Interviewer: The target is a peptidase C39 domain-containing protein from the Microgenomates group: MKEIAQMSALGCGVACTASILGMSYQEAEILFLDGRRKAKEIGFYCREIVEVLARAGLDYDYKLIEEIPGNLEFVSGDIVFLKKSEKYPNGHYLLREGWNRWMDPWYNFPNEDRKAGSIRDLPEEPIYIIYPVDTYRRNLRQKKN

The starting minibinder is: GPSLEEIEDLLEEIAEALEHIKNPKIINLVLTVGIDNTMAYAGLPFNEEYVKKAFNAFMKGGAKKLRKYFKKFAKKLFKMTQ

Structure prediction before any mutation:
Amino acid sequence: MKEIAQMSALGCGVACTASILGMSYQEAEILFLDGRRKAKEIGFYCREIVEVLARAGLDYDYKLIEEIPGNLEFVSGDIVFLKKSEKYPNGHYLLREGWNRWMDPWYNFPNEDRKAGSIRDLPEEPIYIIYPVDTYRRNLRQKKN
Amino acid sequence: GPSLEEIEDLLEEIAEALEHIKNPKIINLVLTVGIDNTMAYAGLPFNEEYVKKAFNAFMKGGAKKLRKYFKKFAKKLFKMTQ
């Protein structure tokens, strides 16, 4: 997956979507209803990201992480939404790149010449996961002894 | 209802996004969803024939031909909202 920087302050979900779909940030932004204004002013619900991925042929769903039984193992292509904080007053989306790696669409926060980067540890608590449906079923079937 | 300029701006966003794309599947997806969203913004039902025309224009002459089609299309959409 190509690392994609967000181009607007609330465009992290668009950047994660663009990375999954193998397209530019600007192309992915078109896929969201009122996407340019929302990326600047509002942000995006998990459901909006799921719906865009569905239009592109990818079967994703989302869930509150606290409602998931057992230990959650992240898989490449998962998106997490971080809880709101001083750094992220509207939360923040990151994309699971693979083992022990997250793409942060605003790695160089708060620099407005935004760059994507790879990090190991999430900077805040993740509260939602957006995940491929078939991968979620495999993860849930991995049970403890 | 939306102004002609608002419709034109939304369609230009699509053309800008596609200036350097060669993958026909990505082009078709962006045109389909972009035109659907523009028509929804205008309160109009989706019509796949507009996507087919936009796709043909883009494949024949890239972003330049697409913009020519979009100028005519924007006026058509605006009249439909009157």

Designer: All structures and binding effects here are computed predictions, not measurements.

Interviewer: The first round is I14V. Binder Ile14, in helix 1, rests against target Ile30. What happens?

Designer: The design ranks worse, so we keep the start. No reliable bound arrangement emerges; the shorter valine may reach Ile30 less well.

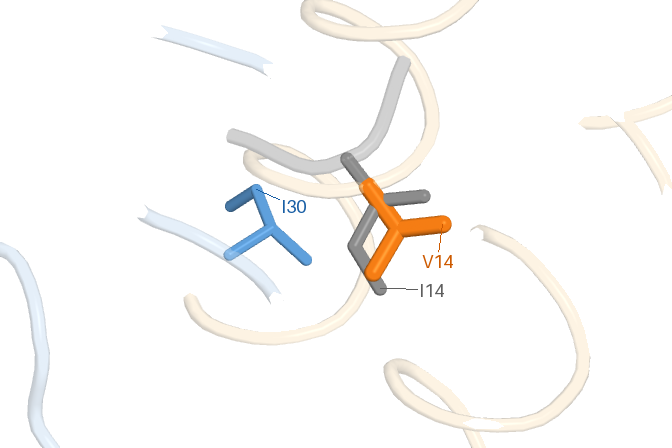
I14V beside target Ile30, with the old side chain gray, the new one orange and target residues blue. Each close-up shows one of several predicted models, with close polar atoms joined by dashes; some don't hold up in repeat predictions, and the text doesn't count them.

Interviewer: What about A17R? Binder Ala17, also in helix 1, lies against target Gln26 and Glu27.

Designer: The modelled interaction gets much weaker, and the binder's placement becomes uncertain. Arginine could in principle pair with Glu27, but probably lacks room.

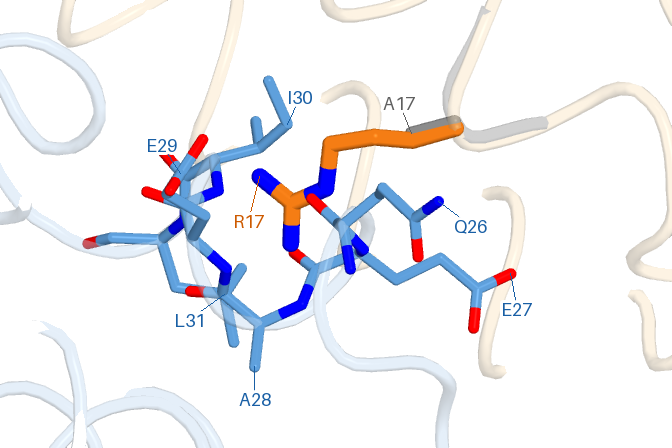
A17R overlaid on the earlier design's pose, with target Gln26 through Leu31.

Interviewer: And A17H, facing those same target residues?

Designer: It also ranks far worse, with no dependable pose. Two different large side chains falter here, suggesting a tight space, and alanine stays.

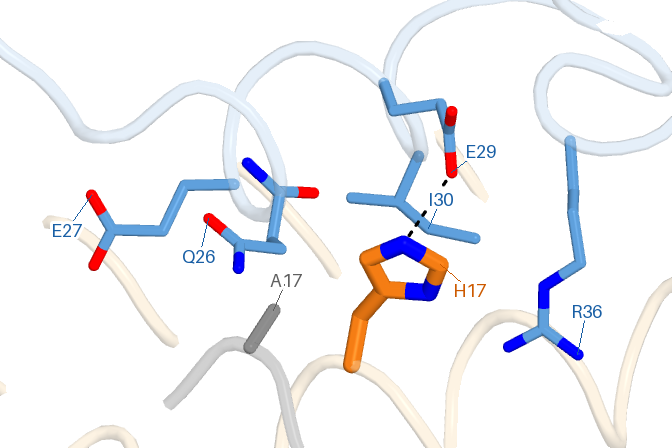
A17H near target Gln26, Glu27 and Ile30.

Interviewer: In helix 2, binder Val30 touches target Glu27 and Ile30. How does V30L fare?

Designer: About the same, so valine remains. Leucine adds target Leu31, while binder Ala17 trades target Gln26 and Glu27 for Ile30. The gains and losses may cancel.

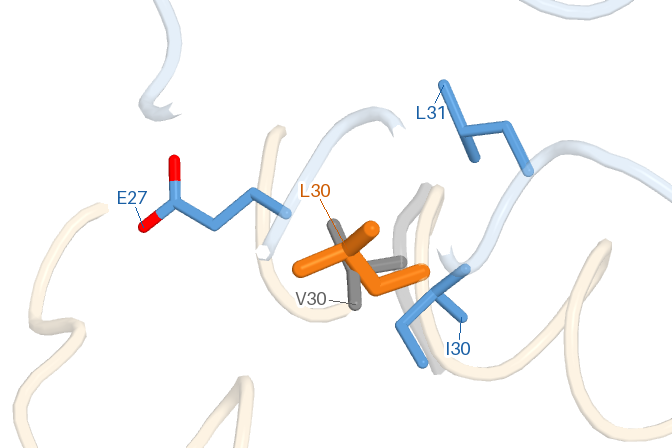
V30L with target Glu27, Ile30 and Leu31.

Interviewer: Next is E13Q. Binder Glu13, in helix 1, lies against target Arg36 and forms a salt bridge with it.

Designer: The modelled interaction gets much stronger, and this becomes the working design. Glutamine keeps the packing without the salt bridge, so contacts alone don't explain the gain. Binder Glu16 already pairs with Arg36, and perhaps a second acid nearby costs more than it returns.

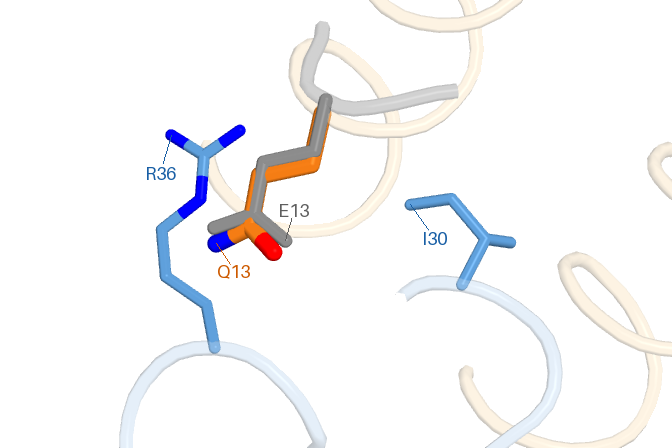
E13Q with target Ile30 and Arg36.

Interviewer: How about A17I/N37Q? Binder Ala17 now touches target Gln26, Glu27 and Ile30. Binder Asn37, in helix 2, hydrogen-bonds to the backbone of target Ile30 and Leu31 and contacts Leu33.

Designer: The pair ranks far worse and is dropped. Its pose is unclear. Isoleucine may crowd the target, or glutamine may overshoot the backbone, but their effects can't be separated.

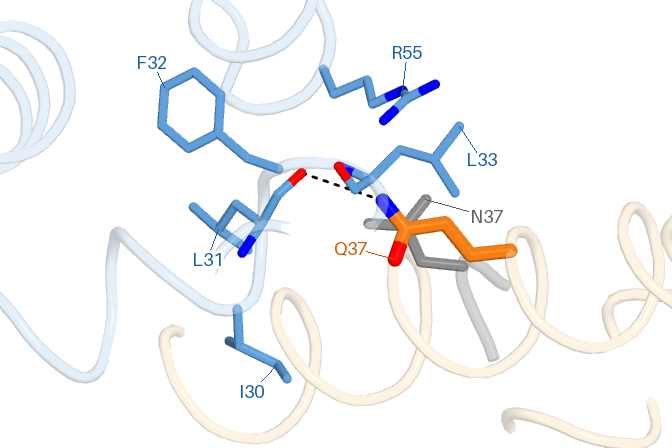
N37Q with target Ile30 through Leu33 and Arg55.

Interviewer: Binder Leu29, in helix 2, nestles against target Leu31 and Ala56. What does L29S do?

Designer: It makes the modelled interaction much weaker, leaving no trustworthy placement. Small, polar serine probably can't cover that hydrophobic patch, so leucine stays.

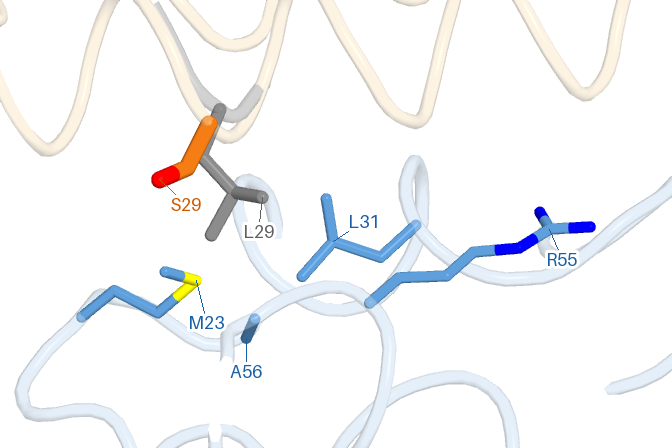
L29S among target Met23, Leu31, Arg55 and Ala56.

Interviewer: Then comes A40K, in helix 2, where binder Ala40 has no consistent target contact.

Designer: That ranks far better and joins the working design. Lysine lands near target Arg55, another positive charge, which would ordinarily repel it. The contacts leave this gain unexplained.

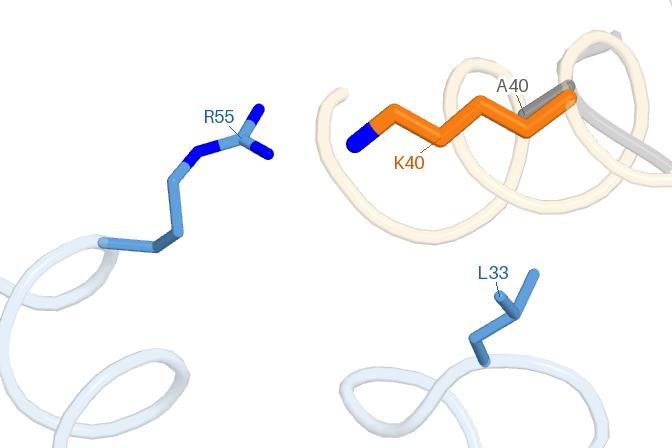
A40K with target Leu33 and Arg55.

Interviewer: Back at binder Ile14, against target Ile30, what about I14L?

Designer: Far worse in the ranking, so it is set aside. Leucine still touches Ile30, but binder Ala17 and Val30 both lose target Glu27. Moving the side chain's branch may shift how the helices sit.

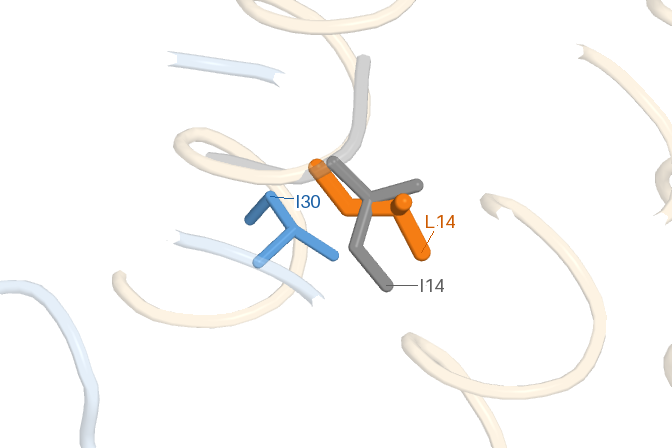
I14L beside target Ile30.

Interviewer: Binder Gly34, in helix 2, only grazes target Ile30. How does G34Y go?

Designer: The modelled interaction becomes much weaker, and glycine stays. No clear pose is predicted; the ring probably won't fit where the helix passes the target.

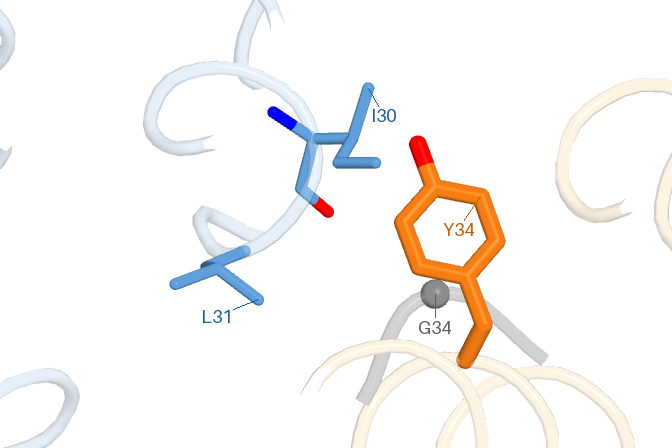
G34Y with target Ile30 and Leu31.

Interviewer: And V30H, where the binder's valine meets target Glu27 and Ile30?

Designer: This swap ranks far worse and is discarded. The binder can't be placed reliably, and a polar ring likely suits this largely hydrophobic spot poorly.

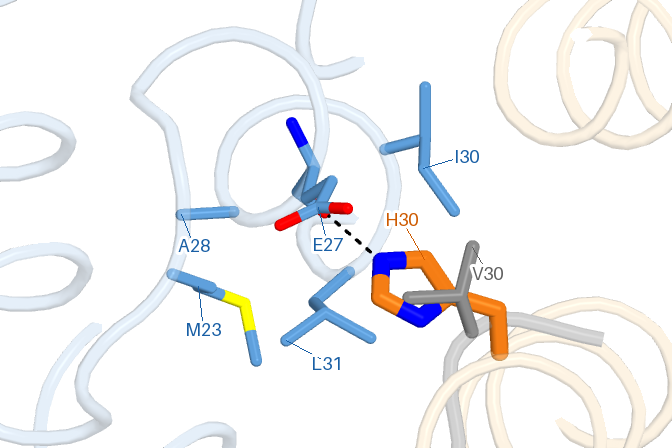
V30H among target Met23, Glu27, Ile30 and Leu31.

Interviewer: I14Y puts a ring where binder Ile14 meets target Ile30. What follows?

Designer: A weaker modelled interaction, so isoleucine remains. Tyrosine keeps the Ile30 contact, binder Ile26 reaches target Glu27, and binder Asn37 hydrogen-bonds to target Arg55. However, binder Gln13 and Glu16 lose target Arg36, and binder Ala17 loses target Gln26. The bulk may displace helix 1.

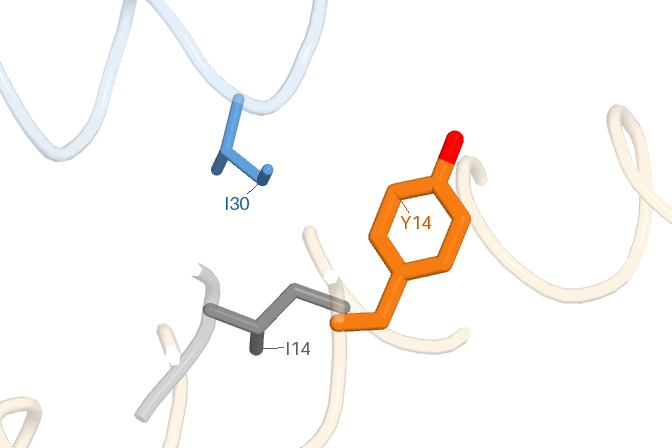
I14Y beside target Ile30.

Interviewer: What does V30M do at the binder's contact with target Glu27 and Ile30?

Designer: It ranks worse and isn't kept. Methionine retains both and adds target Met23, but binder Ile26 loses Met23, and binder Ala17 loses target Gln26 and Glu27. The longer chain seems to disturb its neighbours.

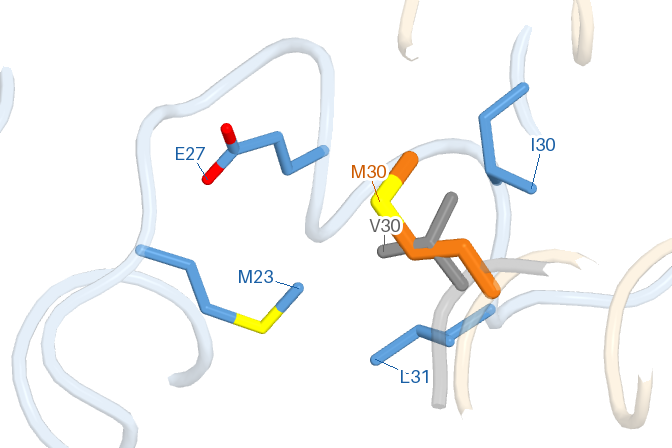
V30M with target Met23, Glu27, Ile30 and Leu31.

Interviewer: Binder Asp36, in helix 2, forms a salt bridge with target Arg55. What about D36S?

Designer: The modelled interaction gets weaker, so aspartate stays. Serine only brushes Arg55, and the lost charge pair is the likely cost.

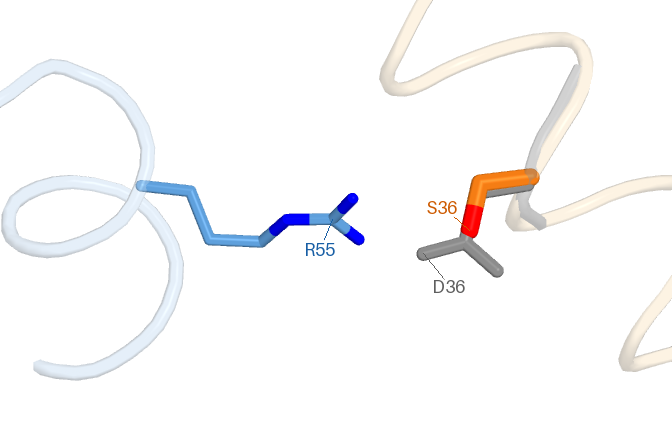
D36S beside target Arg55.

Interviewer: This round is Q13E, where binder Gln13 rests on target Arg36.

Designer: It ranks far worse, and the working design keeps glutamine. The salt bridge returns alongside the packing, yet both directions of this swap favor the neutral residue. A salt bridge may not repay the cost of pulling a charge away from water.

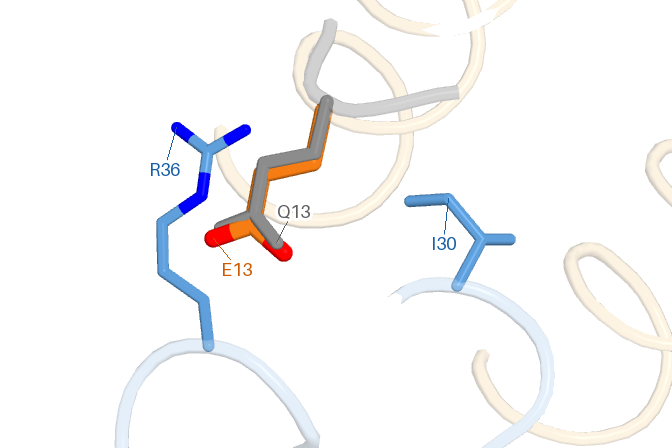
Q13E with target Ile30 and Arg36.

Interviewer: How about I21S/Y41I? Binder Ile21, in a loop, leans on target Glu27, while binder Tyr41, in helix 2, skims target Leu33 and Asp34.

Designer: Together they make the modelled interaction stronger, and both carry forward. Serine hydrogen-bonds to Glu27, and isoleucine settles against Leu33 and Asp34, though binder Asn37 loses its bond to target Leu31's backbone. Either new contact could help; neither swap is isolated.

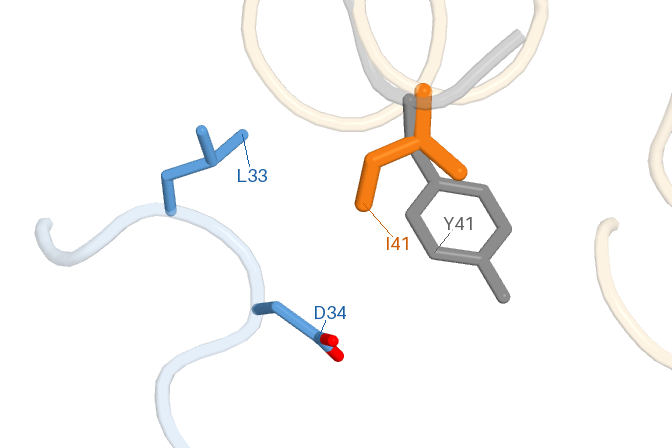
Y41I with target Leu33 and Asp34.

Interviewer: Binder Leu18, in helix 1, scarcely reaches target Glu27. And L18I?

Designer: The ranking is essentially unchanged, so leucine stays. Isoleucine makes the same faint contact, probably too peripheral to matter.

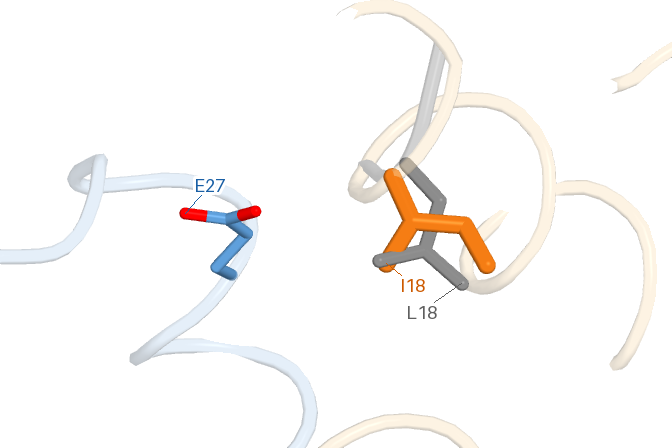
L18I beside target Glu27.

Interviewer: Which design ranks best overall?

Designer: The one carrying E13Q/I21S/A40K/Y41I, which ranks far better than the start and has a confidently predicted interface: GPSLEEIEDLLEQIAEALEHSKNPKIINLVLTVGIDNTMKIAGLPFNEEYVKKAFNAFMKGGAKKLRKYFKKFAKKLFKMTQ

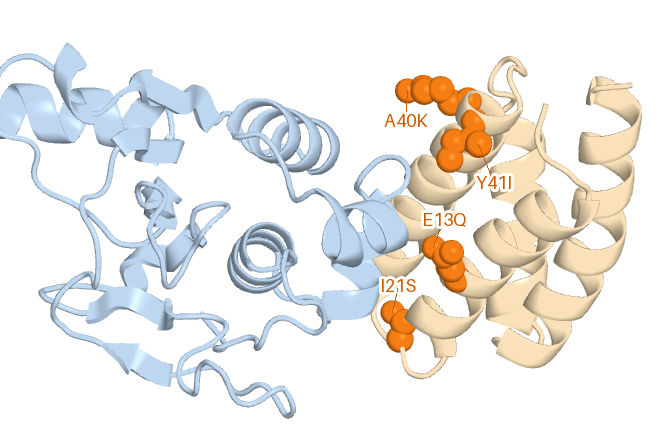
The final complex, with the target pale blue, the binder pale orange and side chains that differ from the start as orange spheres.

Interviewer: So what does this target want from a binder?

Designer: The predictions favor closely fitted hydrophobic side chains over target Met23, Ile30 and Leu31, supplied by binder Ile14, Ile26, Leu29, Val30 and Val33. Binder position 14 prefers isoleucine, 30 accepts valine or leucine, and 17 and 34 appear to need small residues.

Around that core, binder Glu16 and neutral Gln13 meet target Arg36, binder Asp36 pairs with target Arg55, and binder Asn37 bonds to the target backbone. Binder Lys40 is favored and touches target Leu33 in the final model. Polar Ser21 and hydrophobic Ile41 on the binder are favored as a pair.

The predictions argue against bulk at binder positions 17 and 34, polar residues at 29 and 30, methionine at 30, an acid at 13, and removing the acid at 36.